A phenylalanine near the C terminus of the target, a bacterial KH domain-containing protein, sits on a helix and meets several residues of the starting nanobody. All structures and outcomes described here come from computation, and none has been measured.

Target sequence: MESETNLDLTGDIRSLIEPLVSKPEAVLIRRMDKPEHLGRKEQNYLILCEKDDLGKLIGRHGVISDSLRTILNVSVKNMRKKVHLRFESFEEFNGSK

Starting nanobody: EVQLQASGGGLVQPGGSLRLSCAASGIVSSISYMSWYRQAPGKQREVVATINSKGETVYQDSVEGRFTISRDMAKNTVYLQMNSLKPEDTAVYFCNAVSSPPGPKHYWGQGTQVTVSS

Predicted complex (target, then binder):
């Protein structure tokens, strides 16, 4: 079966995140799914931000990041999609690991 | 400290291509990652692309598939290949390097103007 219509939530994610950070100019969002998998149920996004903003996006006990995931997943429920968000700082992305 | 020299901007028609270069000098061994930013007239500066020490890349959604950031480790130079340029790509492009540790400390190059106009 050919892939369903490609959903791209990058702009929606950016709109939710930018008011929460102090350096919105340093936010990058990347769809992590391979091009051939874009029509699948699981939609994976990476959000990169400055180190000091990472805590703001996650929040105490993950409450902010969980709220962001909930909002996005409600918005795509009728499309039978599930959105996953991964938050990293640029330092984590550079990873010495 | 680190000095950055950016070049390669210019005037180009929609659909055209440009290649930006940013050469790093000074204490370059301390650089953890490098990025390209841009600032359009009257707009806030924004990150366009980043490349980490392992060569992994992330792009702003508006340029994904059209721009490619790359690096020459031997020359401590990062490039931004810009294809399929659009008028909305018109901006001053800045390269950025971040050192760590101690860190993070940001270093900025002088901007290079990219103008996409028919």
């Amino acid at each position: 079966m050919e892939s369903e219509t490609n959903l791209d939530l990058t702009g929606d994610i950016r709109s939710l995140i930018e008011p929460l950070v102090s350096k919105p100019e340093a936010v990058l969002i990347r769809r992590m799914d391979k091009p051939e998998h874009l029509g699948r149920k699981e939609q994976n996004y990476l959000i990169l931000c400055e180190k000091d903003d990472l805590g703001k996006l996650i929040g105490r006990h993950g409450v902010i990041s969980d709220s962001l995931r909930t909002i996005l997943n409600v918005s795509v429920k009728n499309m039978r999609k599930k959105v996953h968000l991964r938050f990293e700082s640029f330092e984590e992305f550079n990873g010495s690991k | 400290e680190v000095q950055l020299q950016a070049s390669g901007g210019g005037l180009v028609q929609p659909g055209g291509s440009l290649r930006l270069s940013c050469a790093a000098s000074g204490i370059v061994s301390s650089i953890s990652y490098m990025s390209w930013y841009r600032q359009a007239p009257g707009k806030q500066r924004e990150v366009v692309a980043t490349i980490n020490s392992k060569g992994e890349t992330v792009y702003q959604d508006s340029v994904e598939g059209r721009f490619t950031i790359s690096r020459d480790m031997a020359k401590n130079t990062v490039y931004l290949q810009m294809n399929s340029l659009k008028p909305e790509d018109t901006a001053v492009y800045f390269c950025n390097a971040v050192s760590s540790p101690p860190g993070p400390k940001h270093y900025w190059g002088q901007g290079t103007q990219v103008t996409v106009s028919s």

Numbering is sequential along each chain and follows no antibody scheme. The phenylalanine is target F93, which shares its helix with F90, E91 and N94, while target L28, R30, L46 and L48 lie on strands. Substitutions are always in the binder, and each mutant is made from and compared with the reference, the best design up to that point.

The S32→N, N52→D mutant is predicted to bind far more weakly than the reference. Binder N52, in CDR2, rests against target F93 and N94 and hydrogen-bonds to the F93 backbone, whereas S32, in CDR1, only grazes N94. The mutant cannot be placed reliably, but aspartate lacks the amide donor that such a bond needs.

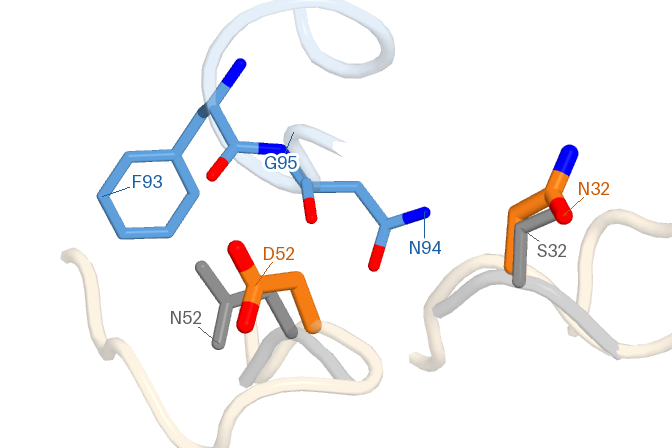
N52→D and S32→N laid onto the reference pose near target F93, N94 and G95, with old side chains gray, new ones orange and target residues blue. Dashes in these pictures mark polar contacts in a single prediction; only those that persist from model to model count as bonds in the text.

For N52→K with V58→D, the predicted effect on binding is strongly unfavorable. Binder V58, in CDR2, lies among target L28, R30, L48 and F93. No dependable structure emerges, although a carboxylate is plausibly costly in so nonpolar a setting, and lysine may be too long for position 52.

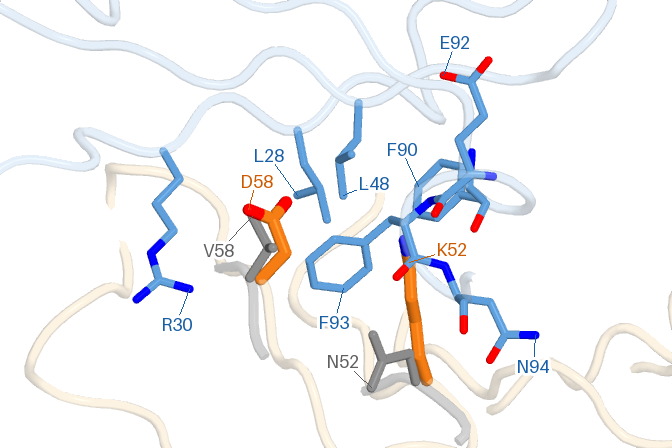
V58→D and N52→K laid onto the reference pose near target L28, R30, L48 and F93.

The T50→W, V58→R mutant is predicted to associate far less readily than the reference. Binder T50, also in CDR2, contacts target L28, F90 and F93. The mutant's position is uncertain; two much larger side chains may crowd this patch.

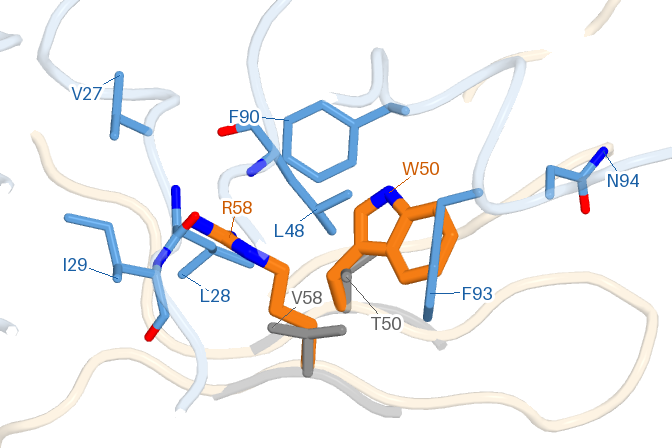
V58→R and T50→W laid onto the reference pose near target L28, L48, F90 and F93.

With N52→S and T57→Q, binding is expected to be weaker. In the reference, N52 bonds to the target F93 backbone, and the backbone of binder T57 bonds to target R30. The mutant has no well-defined placement, so the cause remains open.

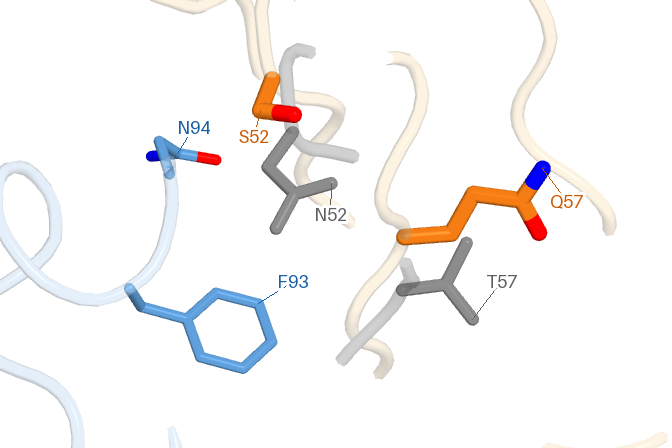
N52→S and T57→Q near target F93 and N94.

The computed effect of Y33→G with T50→S is strongly unfavorable. Binder Y33, in CDR1, and T50 both touch target F90. Removing a ring and a methyl group probably leaves that phenylalanine poorly covered, though no reliable structure confirms this.

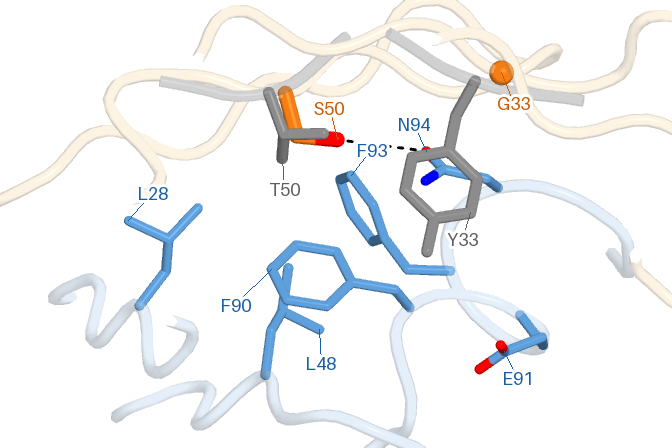
T50→S and Y33→G near target L28, F90 and F93.

The Y33→W, V58→Y mutant is expected to associate far less readily. Its placement is again unresolved. Larger rings may not fit where Y33 meets target F90 or where V58 meets L28 and L48.

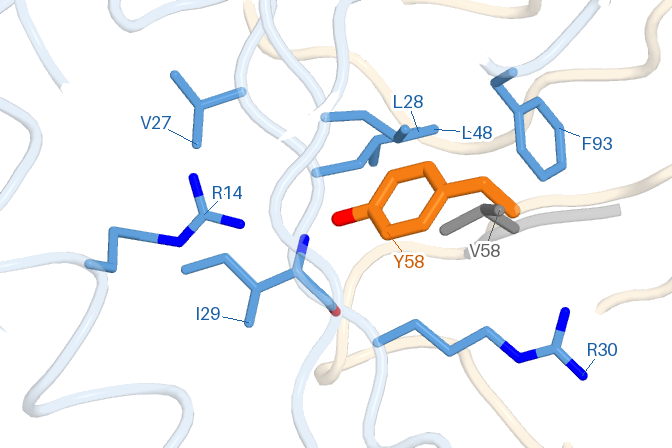
V58→Y laid onto the reference pose near target L28, R30, L48 and F93.

The Y59→N, P102→Y mutant is predicted to bind far more strongly, and it becomes the reference. Position 59, in CDR2, only brushes the target strand around L28 with either residue, and position 102, in CDR3, makes no lasting contact. Elsewhere, binder Y37, Q44 and V58 newly reach target E25, P24 and L46, respectively, while the T50 contact with L28, the T57 bond to R30 and the D61 salt bridge to R14 disappear. The gain appears indirect, and the substituted residues' own contacts do not explain it.

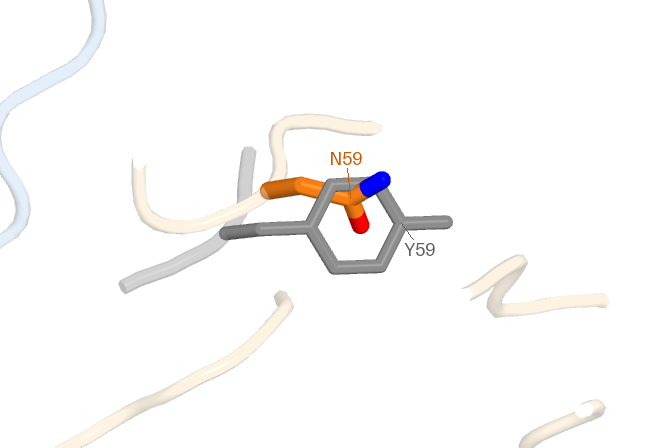
Y59→N, with no target residue near enough to be drawn.

For S32→L with V58→A, the predicted effect is strongly unfavorable. The backbone of S32 now hydrogen-bonds to target N94, but leucine keeps only a marginal contact. A58 retains target L28 and F93 while losing R30, L46 and L48, which suggests that alanine underfills the site.

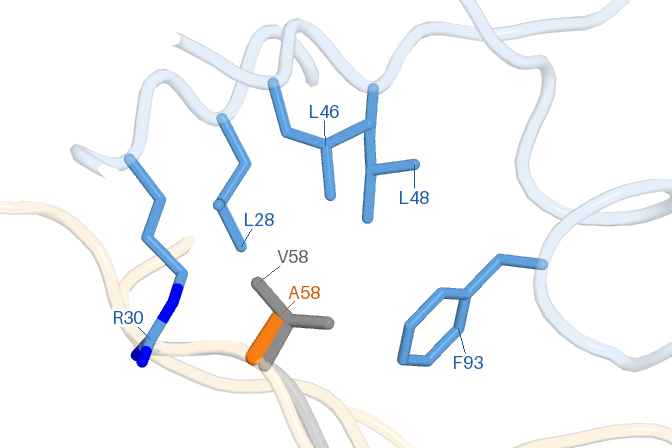
V58→A near target L28, R30, L46, L48 and F93.

The N52→S, P104→N mutant is predicted to associate more readily, and both substitutions are carried forward. S52 gives up the contacts with target F93 but stays against N94 and bonds to it through its backbone. Position 104, in CDR3, remains at the fringe of target E50 and E91, now also near K51. Since N52→S fared worse alongside T57→Q, its partner substitution or the background evidently matters.

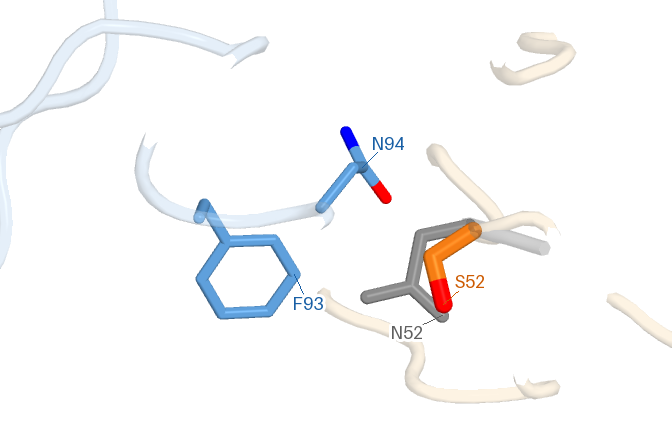
N52→S near target F93 and N94.

With T50→Q and S52→N, binding is expected to be far weaker. Q50 keeps target F90 and gains a hydrogen bond to N94 but loses F93, and N52 drops the backbone bond to N94. A longer polar side chain may suit the space beside the two rings poorly.

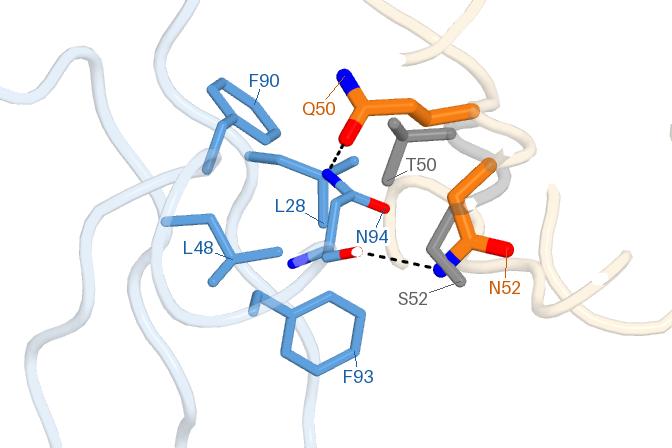
T50→Q and S52→N near target F90, F93 and N94.

The computed effect of S52→N with N59→Y, which restores two starting residues, is strongly unfavorable. N52 recovers its bond to the target F93 backbone, and Y59 remains peripheral. The neighboring framework residue Q60, however, loses its hydrogen bonds to target R14 and the V27 backbone, along with its contact with L28. Asparagine at 59 may help position this segment, although the two reversions cannot be separated.

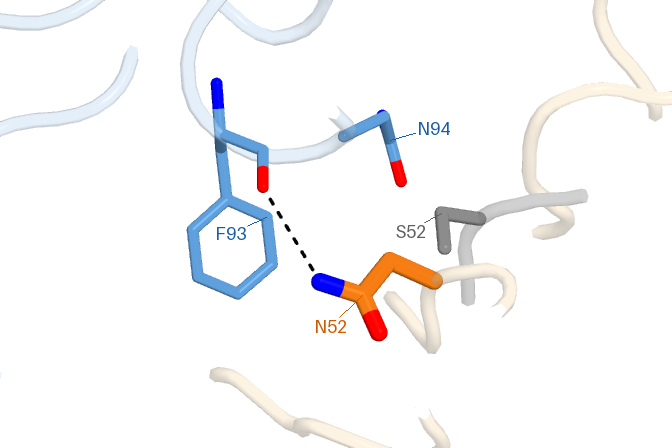
S52→N near target F93 and N94.

The I51→S, V58→I mutant is expected to associate more readily and becomes the reference. Position 51, in CDR2, goes from grazing target N94 to having no persistent contact. I58 keeps target L28, R30 and F93 and adds L48, although binder V47 loses F90 and T50 loses F93. One extra carbon plausibly fills the site better, but I51→S may also contribute.

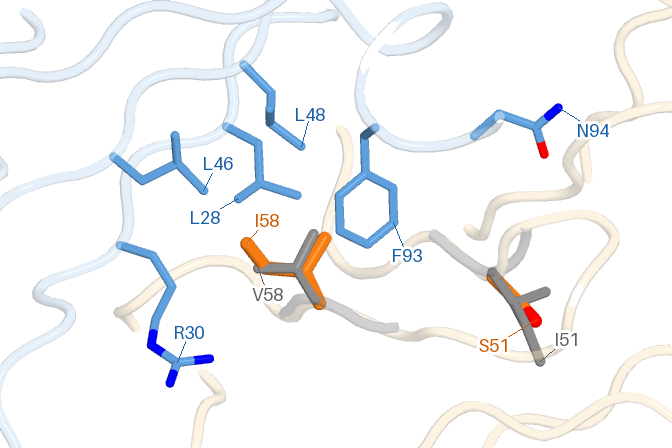
V58→I and I51→S near target L28, R30, L48, F93 and N94.

The Y33→Q, S100→T mutant is predicted to show weaker binding. Y33 now spans target F90, E91 and N94 and hydrogen-bonds to E91, whereas Q33 reaches only F90. Binder S53 also loses a bond to N94. Position 100, in CDR3, stays clear of the target, so the missing ring is the likelier cause.

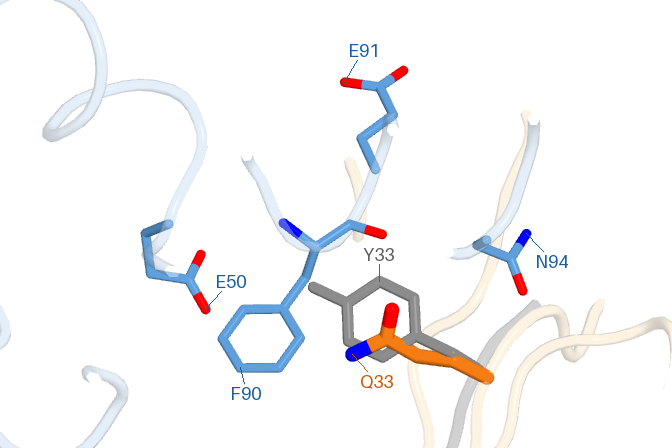
Y33→Q near target F90, E91 and N94.

For T50→P with S52→N, the predicted effect is strongly unfavorable. In the reference, T50 touches target F90, and S52 touches F93 and N94. The mutant cannot be located with confidence; proline lacks a backbone NH and may distort the binder strand that carries both residues.

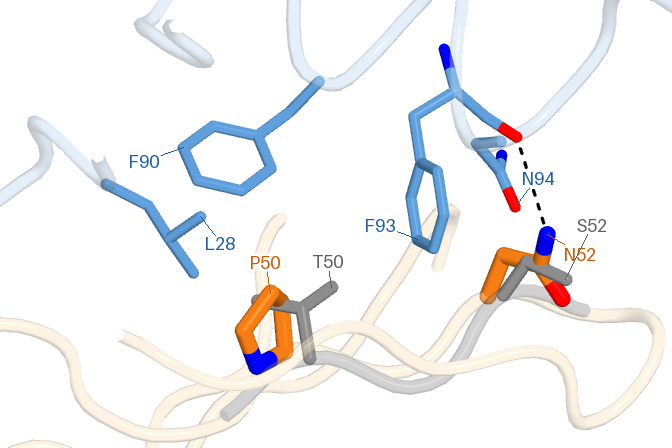
T50→P and S52→N near target F90, F93 and N94.

The Y33→Q, H106→Y mutant is predicted to associate less readily. Q33 contacts target F90 and bonds to N94, but E91 is again lost, as is an S53 bond to N94. In CDR3, Y106 preserves the histidine's hydrogen bond to target E50 and lies more closely against it. The repeated decline with Q33 suggests that glutamine cannot replace the tyrosine's ring and hydroxyl.

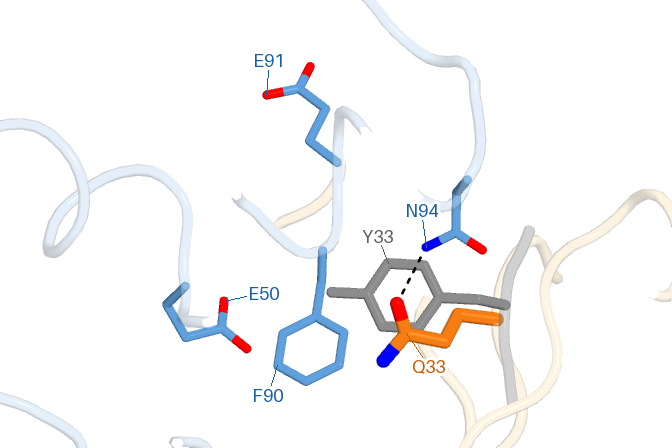
Y33→Q near target F90, E91 and N94.

With S52→N and H106→Y, the modelled binding is weaker. N52 trades side-by-side contact with target F93 for a bond to its backbone, and binder I58 loses target L48. Y106 again engages E50. Every return to N52 has accompanied a decline, but so has each use of Y106, and neither is tested alone.

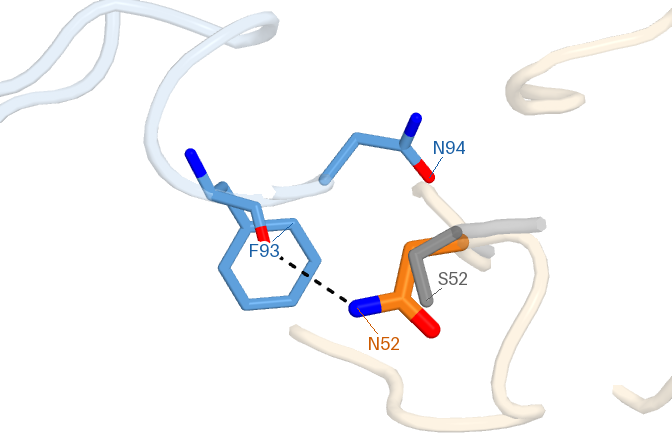
S52→N near target F93 and N94.

The computed effect of S52→T with E56→V is roughly null, and the reference is retained. T52 bonds to the target F93 backbone, while V56, in CDR2, keeps F93 and exchanges K97 for N94 and G95. Binder S53 gains contacts with target F90 and E91 but loses its backbone bond to N94, and Y33 loses N94 and its bond to E91. These changes appear to cancel.

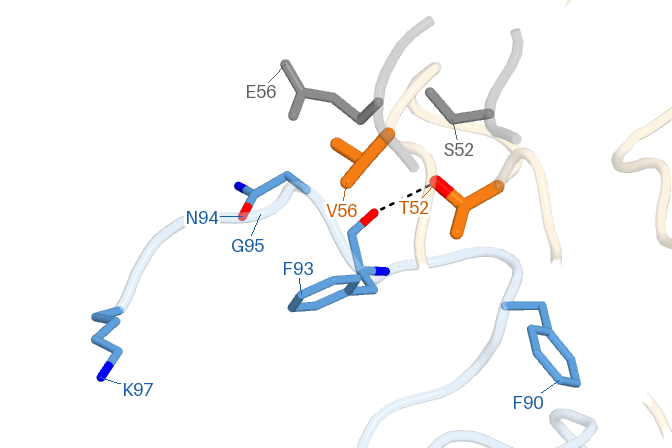
E56→V and S52→T near target F93, N94, G95 and K97.

The best design overall carries I51→S, N52→S, V58→I, Y59→N, P102→Y and P104→N. It is predicted to bind far better than the starting nanobody, and its interface is modelled with confidence.

Final sequence: EVQLQASGGGLVQPGGSLRLSCAASGIVSSISYMSWYRQAPGKQREVVATSSSKGETINQDSVEGRFTISRDMAKNTVYLQMNSLKPEDTAVYFCNAVSSPYGNKHYWGQGTQVTVSS

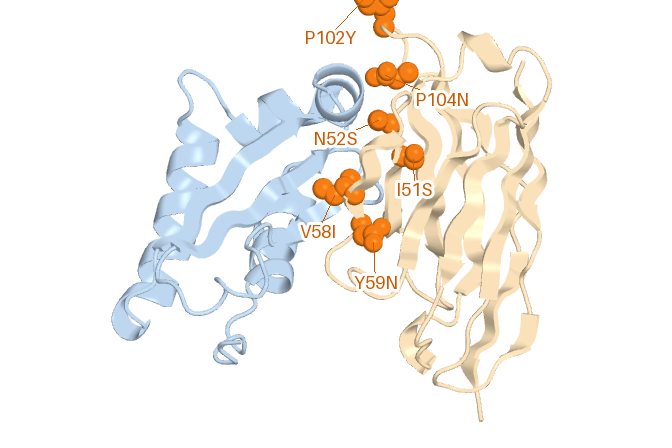
The final complex, with the target pale blue, the binder pale orange and side chains that differ from the start as orange spheres.

Against this target, the predictions favor a binder that covers both the F90–N94 helix and the strand surface beside it. Binder position 58 is best served by a medium, branched hydrophobic residue, here isoleucine, against target L28, R30, L48 and F93. The helix is met by tyrosine at 33, which covers F90 and bonds to E91, by a compact threonine at 50, and by small hydroxyl residues at 52 and 53 beside N94. Asparagine is favored at 59, probably for an indirect reason.

Polar contacts complete the predicted interface. In the binder framework, R45 and E64 form salt bridges with target E25 and R30, and V47, Q60 and D61 hydrogen-bond to the target backbone between E25 and R31. In CDR3, N104 and H106 bond to target E91 and E50.

Because every substitution is tested in a pair, the cautions are inferences. The predictions disfavor charged, aromatic or very small residues at 58; glycine, glutamine or tryptophan at 33; serine, glutamine, tryptophan or proline at 50; charge or a return to asparagine at 52; and a return to tyrosine at 59.